Mutating a nanobody against TusB

The target is TusB, a sulfurtransferase complex subunit from Neptuniibacter.

Target sequence: MTLHILNKSPSNTGVIKDMLQAVSENDSILMMEDAAYFVLEAHVAVFGSLPKSVQLYALSPDIEARGLSSKTPSIITLIDDKGFVQLCCDNSKTVSWF

Starting nanobody, numbered sequentially along the chain: QVKLQESGGGLVQPGGSLRLSCASSVPFPGLAMSGWYRQAPGKQRELVAGIIFPKRPIYADSVKGRFTISRDDAKNTVFLQMNSLTTEDTAVYYCNAMGTIGGDVPPYWGQGTQVTVSS

Folding the sequences together gives this model.
């Protein structure tokens, strides 16, 4: 199982397309920095074509820093920095899409 | 191939200090996470301190206020300053690196450096 880490905003469509093509069943996606904006309704739909087994995460510090706490849908799990470290440890591979 | 090399371990009395270094063959600023874990005999490996991309430090509760993680990006080296050491800090300390840019890379671990806190 692979953890895909994304820090690019939704405007970076090429990187997002490449990442989505690399995601497999049971993989996880973690959104950090400007990728926090993917929690917005206008952007979260990009993940709709992924297998249901793919888990979506966002770093709570990055969400809070951008004022997005109240706008995060339930399909995205917020995790703190310790949760991020644990998520990295729980996956056999980690890919950064920076 | 990523290589991580720890140094700075040793024997120290309670209340003493040590500074661990980890040199890397890859730039640390390009990693999703880098830092230090430790493992005492018979225990599971645990996080001590890390730097989450791009530069946010994280600490285990047991070391907050006593340990400081830092990074020299020009030297591709991460440091752990360990102060006010107690016997509970005795362990093998491992440098760790995860999530290189553009690569499908498993976590990298150094070989470990022994820290022993004893009278």
């Amino acid at each position: 199982m692979t953890l895909h880490i994304l820090n690019k905003s939704p405007s970076n469509t090429g990187v997002i397309k490449d990442m989505l093509q690399a995601v497999s069943e049971n993989d996880s996606i973690l959104m950090m920095e400007d990728a926090a904006y993917f929690v917005l309704e206008a952007h979260v739909a990009v993940f709709g074509s992924l297998p249901k087994s793919v888990q979506l995460y966002a770093l709570s510090p990055d969400i809070e820093a951008r004022g997005l706490s109240s706008k995060t849908p339930s399909i995205i799990t917020l995790i703190d920095d310790k949760g991020f470290v644990q998520l990295c440890c729980d996956n056999s591979k980690t890919v950064s899409w920076f | 191939q990523v290589k991580l090399q720890e140094s700075g371990g040793g024997l120290v009395q309670p209340g003493g200090s040590l500074r661990l270094s980890c040199a890397s063959s890859v730039p640390f600023p390009g990693l999703a996470m880098s830092g230090w874990y430790r493992q005492a005999p018979g225990k599971q490996r645990e996080l001590v301190a890390g730097i989450i991309f791009p530069k946010r430090p994280i600490y285990a509760d047991s070391v907050k206020g006593r340990f400081t993680i830092s990074r020299d990006d020009a030297k591709n080296t991460v440091f752990l300053q360990m102060n006010s050491l107690t016997t509970e800090d005795t362990a093998v300390y491992y440098c760790n690196a995860m999530g290189t840019i553009g690569g499908d890379v498993p976590p990298y671990w150094g070989q470990g450096t022994q820290v022993t806190v004893s009278s």

All structures and binding effects described here come from computation, not from experiment.

The first mutant, G103R in CDR3, is predicted to bind much more tightly than the starting design. Like the glycine before it, the binder's Arg103 only grazes the target's Thr94 and Val95, so its own contacts don't explain the gain. Further along the loop, the binder's Pro106 now packs against the target's Lys93. Glycine is very flexible, and replacing it may help the loop settle into a useful shape. This mutant becomes the reference.

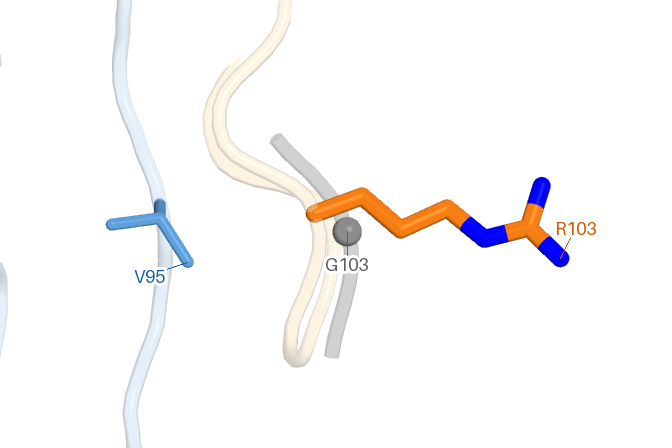
G103R near the target's Val95, with the old side chain in gray, the new one in orange and target residues in blue. Each close-up shows one of several predicted models, with close polar atoms joined by dashes; the discussion ignores those that don't recur across predictions.

With P107R, also in CDR3, predicted affinity falls sharply. The binder's Pro107 only brushes the target's Ser92, and the arginine mutant cannot be placed on the target with confidence. Proline restricts the backbone, so it may matter more for the loop's shape than for anything it touches. The mutation is dropped.

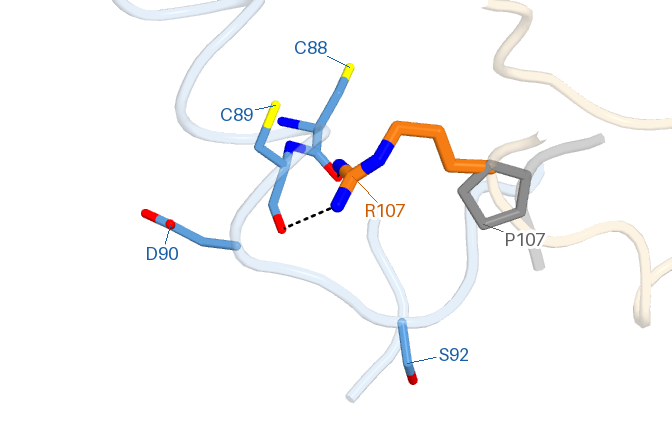
P107R with the target's Cys88, Cys89, Asp90 and Ser92.

Pairing P107R with A32L in CDR1 is also predicted to diminish binding greatly. The binder's Ala32 lightly touches the target's Ile5, Phe84, Ser96 and Phe98, whereas Leu32 packs on Phe84. Arg107 packs against the target's Cys88 and Cys89 and hydrogen bonds to the Cys88 backbone.

These gains come with a rearranged CDR3. The binder's Gly99 and Thr100 lose their backbone hydrogen bonds to the target's Ser96, and Ile101 leaves the target's Phe98. Instead, Arg103 bonds to Ser96 and packs on the target's Trp97, while Val105 packs on the target's Thr94. The loop seems to have slipped along the target's strand into a poorer fit, and neither mutation is kept.

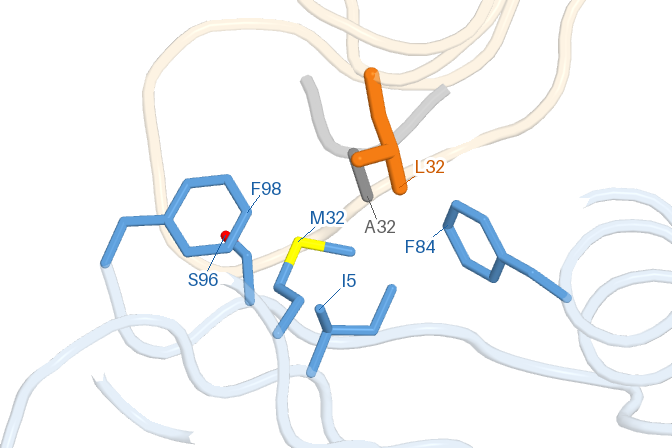
A32L among the target's Ile5, Met32, Phe84, Ser96 and Phe98.

A32L together with D104E in CDR3 is expected to reduce affinity substantially. In the reference, the binder's Asp104 packs on the target's Val95, but this mutant has no reliable pose in which to follow either change. Leucine may be too bulky for the space around Ala32, though the pair cannot show which mutation is responsible. The reference stands.

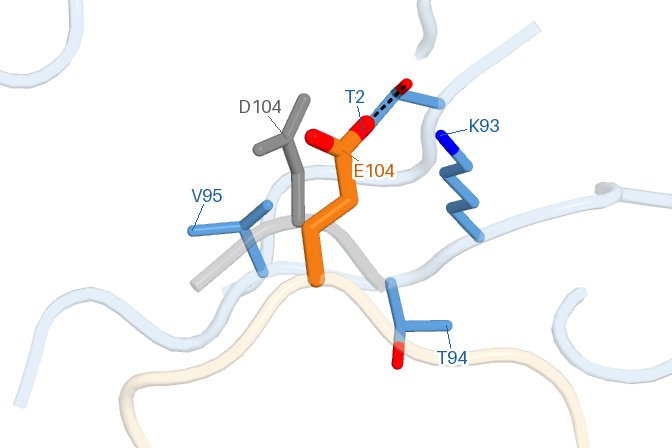
D104E with the target's Thr2, Lys93, Thr94 and Val95.

The mutant combining A32L with F53M in CDR2 is predicted to bind far more weakly. The binder's Phe53 packs against the target's Glu33 and Phe98, and a flexible methionine would give up the ring's broad, flat surface. The model again settles on no convincing arrangement. A32L has now fared badly with three different partners, which casts suspicion on it without isolating it. Both mutations are set aside.

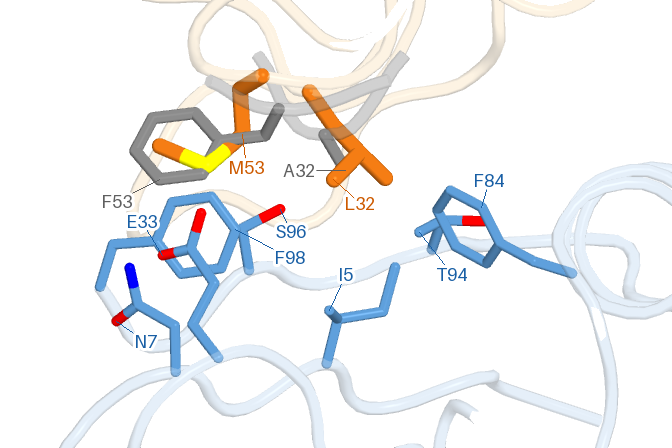
A32L and F53M with the target's Ile5, Asn7, Glu33, Phe84, Thr94, Ser96 and Phe98.

Predicted affinity drops steeply with I58F in CDR2. The binder's Ile58 packs on Asp81, Lys82 and Val85 in a target helix, and phenylalanine touches the same residues. However, the salt bridge between the binder's framework residue Asp61 and the target's Lys82 disappears. The larger ring plausibly disturbs a snug fit against the helix, so isoleucine stays.

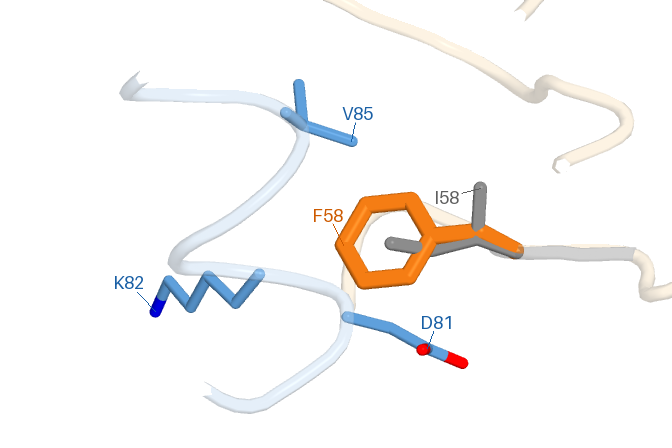
I58F against the target's Asp81, Lys82 and Val85.

Two CDR3 mutations, G102M and D104E, together leave predicted affinity about the same. The binder's Met102 keeps the glycine's backbone hydrogen bond to the target's Ser96 and adds packing on Trp97. Glu104, one carbon longer than aspartate, still packs on the target's Val95 and also reaches Thr2. The extra contacts bring no clear net benefit, and the reference is unchanged.

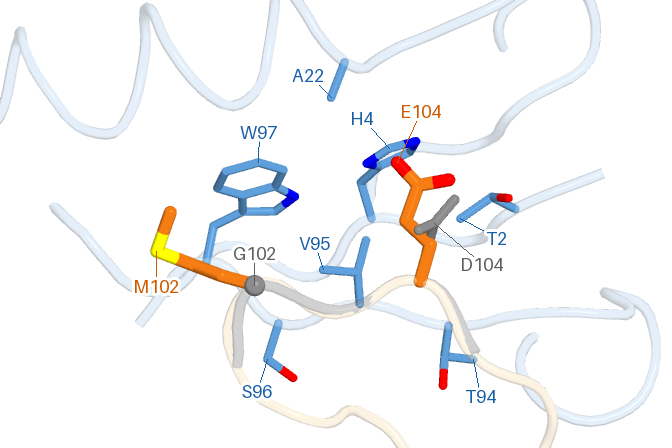
G102M and D104E with the target's Thr2, His4, Ala22 and Thr94 through Trp97.

T100Q with D104E, both in CDR3, is predicted to boost binding. The binder's Gln100 makes the same backbone hydrogen bond to the target's Ser96 that threonine did. Glu104 packs on the target's Val95 and Thr2, and here it also hydrogen bonds to Thr2, whose hydroxyl is a natural partner for a carboxylate. That bond is an appealing explanation, but neither mutation has been tested alone, so the credit belongs to the pair. Both join G103R in the new reference.

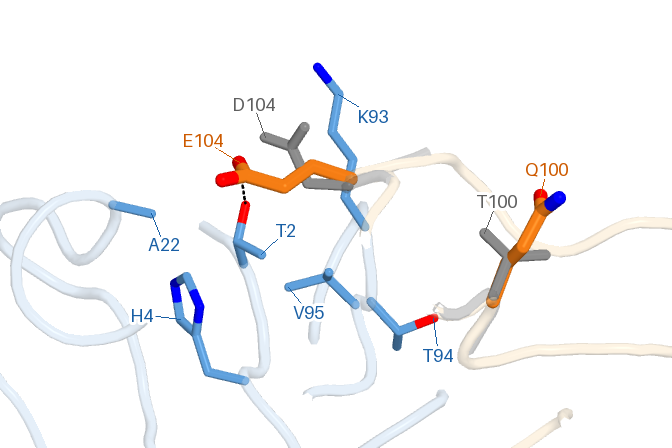
T100Q and D104E with the target's Thr2, His4, Ala22, Lys93, Thr94 and Val95.

Combining P54H in CDR2 with P107N in CDR3 is expected to reduce affinity greatly. The binder's Pro54 makes only glancing contact with the target's Glu33, as Pro107 does with the target's Ser92. With both replaced, the binding pose becomes uncertain. Two loops each lose a backbone restraint, and either loss could account for the result. Both prolines stay.

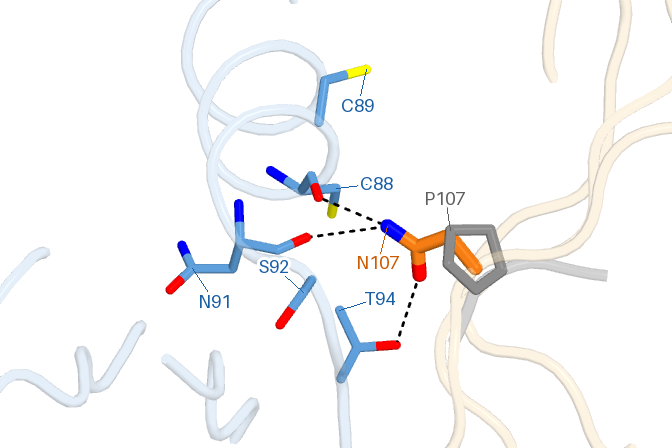
P107N with the target's Cys88, Cys89, Asn91, Ser92 and Thr94.

When P54H is paired with I58F, the mutant is predicted to bind much more weakly. The binder's His54 packs on the target's Glu33 and hydrogen bonds to it, while Phe58 keeps the isoleucine's partners, Asp81, Lys82 and Val85.

The surrounding interface shifts. The binder's Ala32 packs on the target's Phe98, Arg56 forms a salt bridge with the target's Asp62, and the Tyr59 backbone bonds to the target's Lys82. Meanwhile, the binder's Leu47 comes off the target's Val85, and Phe53 comes off the target's Met32 and Glu33. The new contacts apparently cannot repay the lost packing. I58F was already costly alone, so the histidine's share is unclear, and neither is retained.

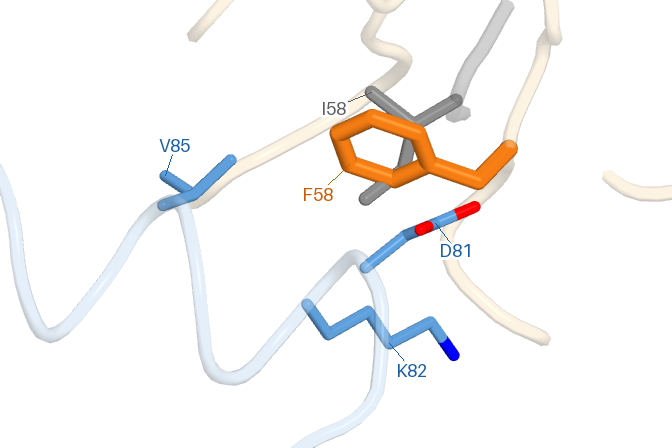
I58F beside the target's Asp81, Lys82 and Val85.

R103K makes little difference to predicted affinity. Lysine preserves the positive charge at this CDR3 position and, like arginine, only skims the target's Thr94 and Val95. Arginine's guanidinium group therefore seems to have no special role. With nothing clearly gained, the reference keeps Arg103.

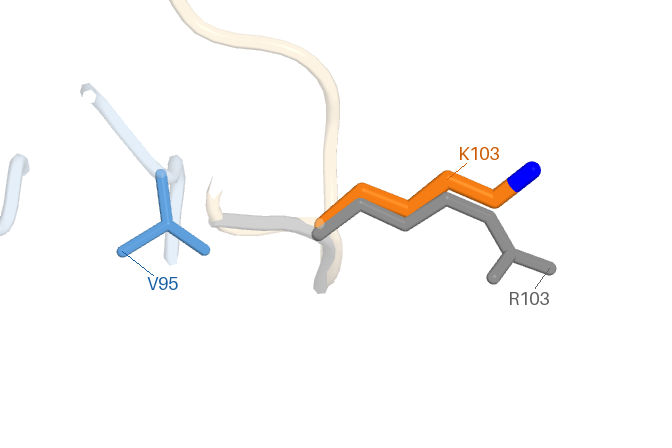
R103K near the target's Val95.

R103L is likewise predicted to bind about as tightly as the reference. Leucine has the same faint contact with the target's Thr94 and Val95, and the binder's Phe53 loses its packing on the target's Met32 without evident cost. Since an uncharged side chain serves about as well, the earlier gain from G103R probably came from replacing glycine rather than from adding charge. Arginine remains.

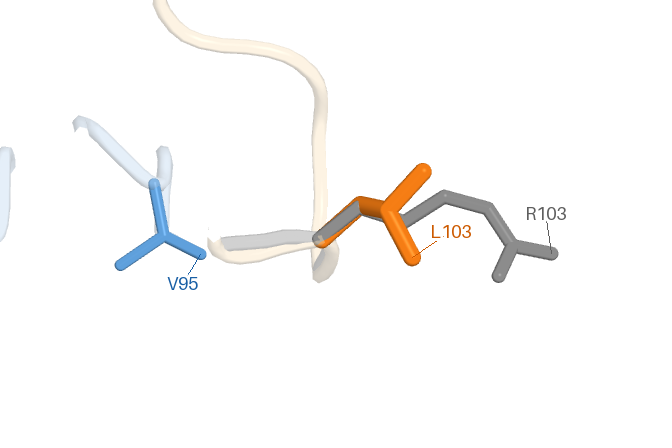
R103L near the target's Val95.

With L31I in CDR1, predicted affinity holds roughly steady. The binder's Leu31 just reaches the target's Phe98, while isoleucine makes no consistent contact with the target. The binder's Phe53 again lets go of the target's Met32. Position 31 appears peripheral enough to tolerate this conservative swap, which is not carried forward.

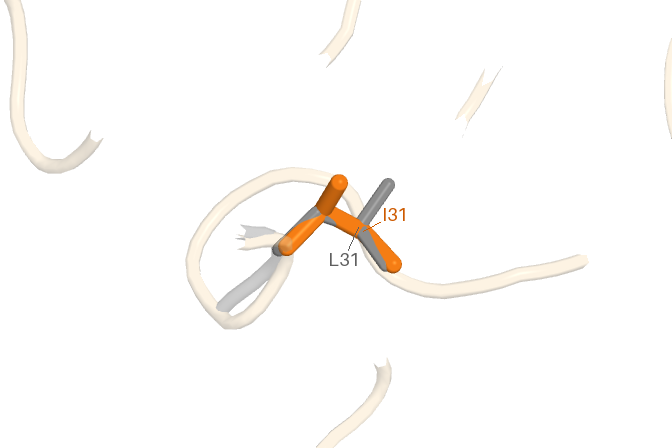
L31I, with no target residue close enough to be drawn.

P54Y is predicted to diminish binding severely. Tyrosine gives up the CDR2 proline's slight touch on the target's Glu33 and finds no lasting partner. The binder's Arg56 gains a salt bridge with the target's Asp62, as it did alongside His54 and Phe58. Direct contacts explain little here, but removing the proline may reshape the loop next to the well-packed Phe53. The reference keeps Pro54.

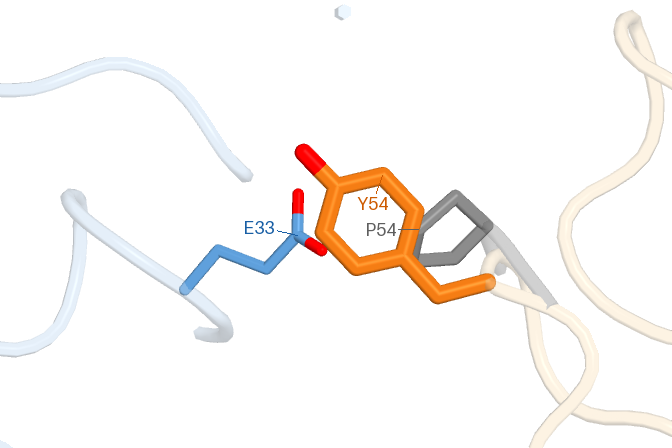
P54Y near the target's Glu33.

R56F in CDR2 is predicted to bind more weakly. The binder's Arg56 packs on the target's Asp81 and forms a salt bridge with it, whereas phenylalanine has no charge to offer and hardly reaches it. Packing also lapses between the binder's Ala32 and the target's Ile5, between Phe53 and the target's Met32, and between Ile58 and the target's Lys82. This acidic spot seems to suit a long, positive side chain, and arginine stays.

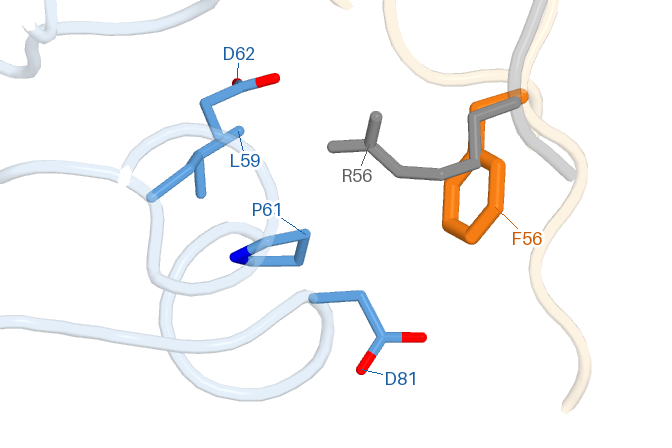
R56F with the target's Leu59, Pro61, Asp62 and Asp81.

Predicted affinity falls a long way with P54Q. Glutamine does not keep the proline's light contact with the target's Glu33 or form a stable one elsewhere, and the binder's Arg56 again pairs with the target's Asp62. A flexible polar residue thus fails much as the aromatic tyrosine did, suggesting that CDR2 depends on proline's backbone geometry. The mutation is discarded.

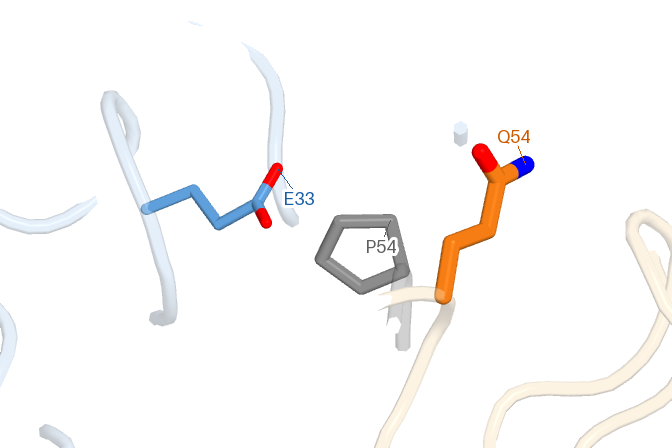
P54Q near the target's Glu33.

The best design overall carries T100Q, G103R and D104E, all in CDR3. It is predicted to bind much more tightly than the starting nanobody, and its interface is modelled with confidence.

Final sequence: QVKLQESGGGLVQPGGSLRLSCASSVPFPGLAMSGWYRQAPGKQRELVAGIIFPKRPIYADSVKGRFTISRDDAKNTVFLQMNSLTTEDTAVYYCNAMGQIGREVPPYWGQGTQVTVSS

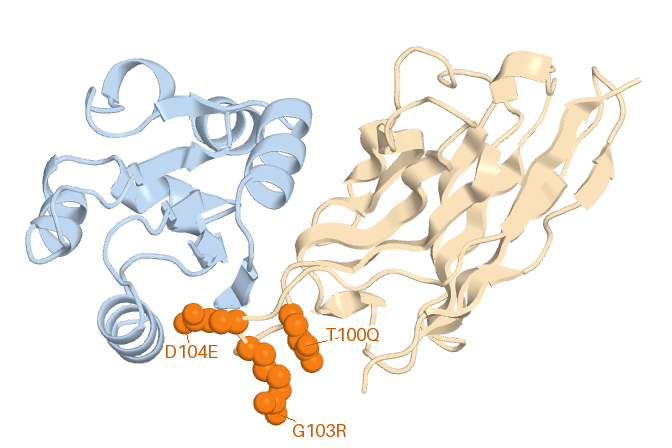
The final complex, with the target in pale blue, the binder in pale orange and side chains that differ from the start as orange spheres.

For this target, the predictions favor a CDR3 that lies along the strand from Lys93 to Ser96. The backbones of the binder's Gly99, Gln100, Gly102 and Val105 hydrogen bond to the target's Thr94 or Ser96, while Ile101 and Pro106 pack on the target's Phe98 and Lys93. Position 103 does well with arginine, lysine or leucine in place of glycine. Glutamate at 104, which reaches the target's Thr2, is favored in combination with glutamine at 100.

On the target's helix, the predictions favor nonpolar packing flanked by salt bridges. The binder's Met33, Leu47 and Ile58 cover Val85, Ile52 meets Phe84, and Met98 meets Cys88, while Arg56 and Asp61 pair with the target's Asp81 and Lys82. Nearby, the binder's aromatic Phe53 rests on the target's Met32, Glu33 and Phe98, and the small Ala32 sits against Ile5.

The predictions argue against replacing the binder's Pro54 or Pro107, putting phenylalanine at 56 or 58 and, less certainly, enlarging Ala32. They favor preserving the shape of the loops over adding contacts that displace the existing ones.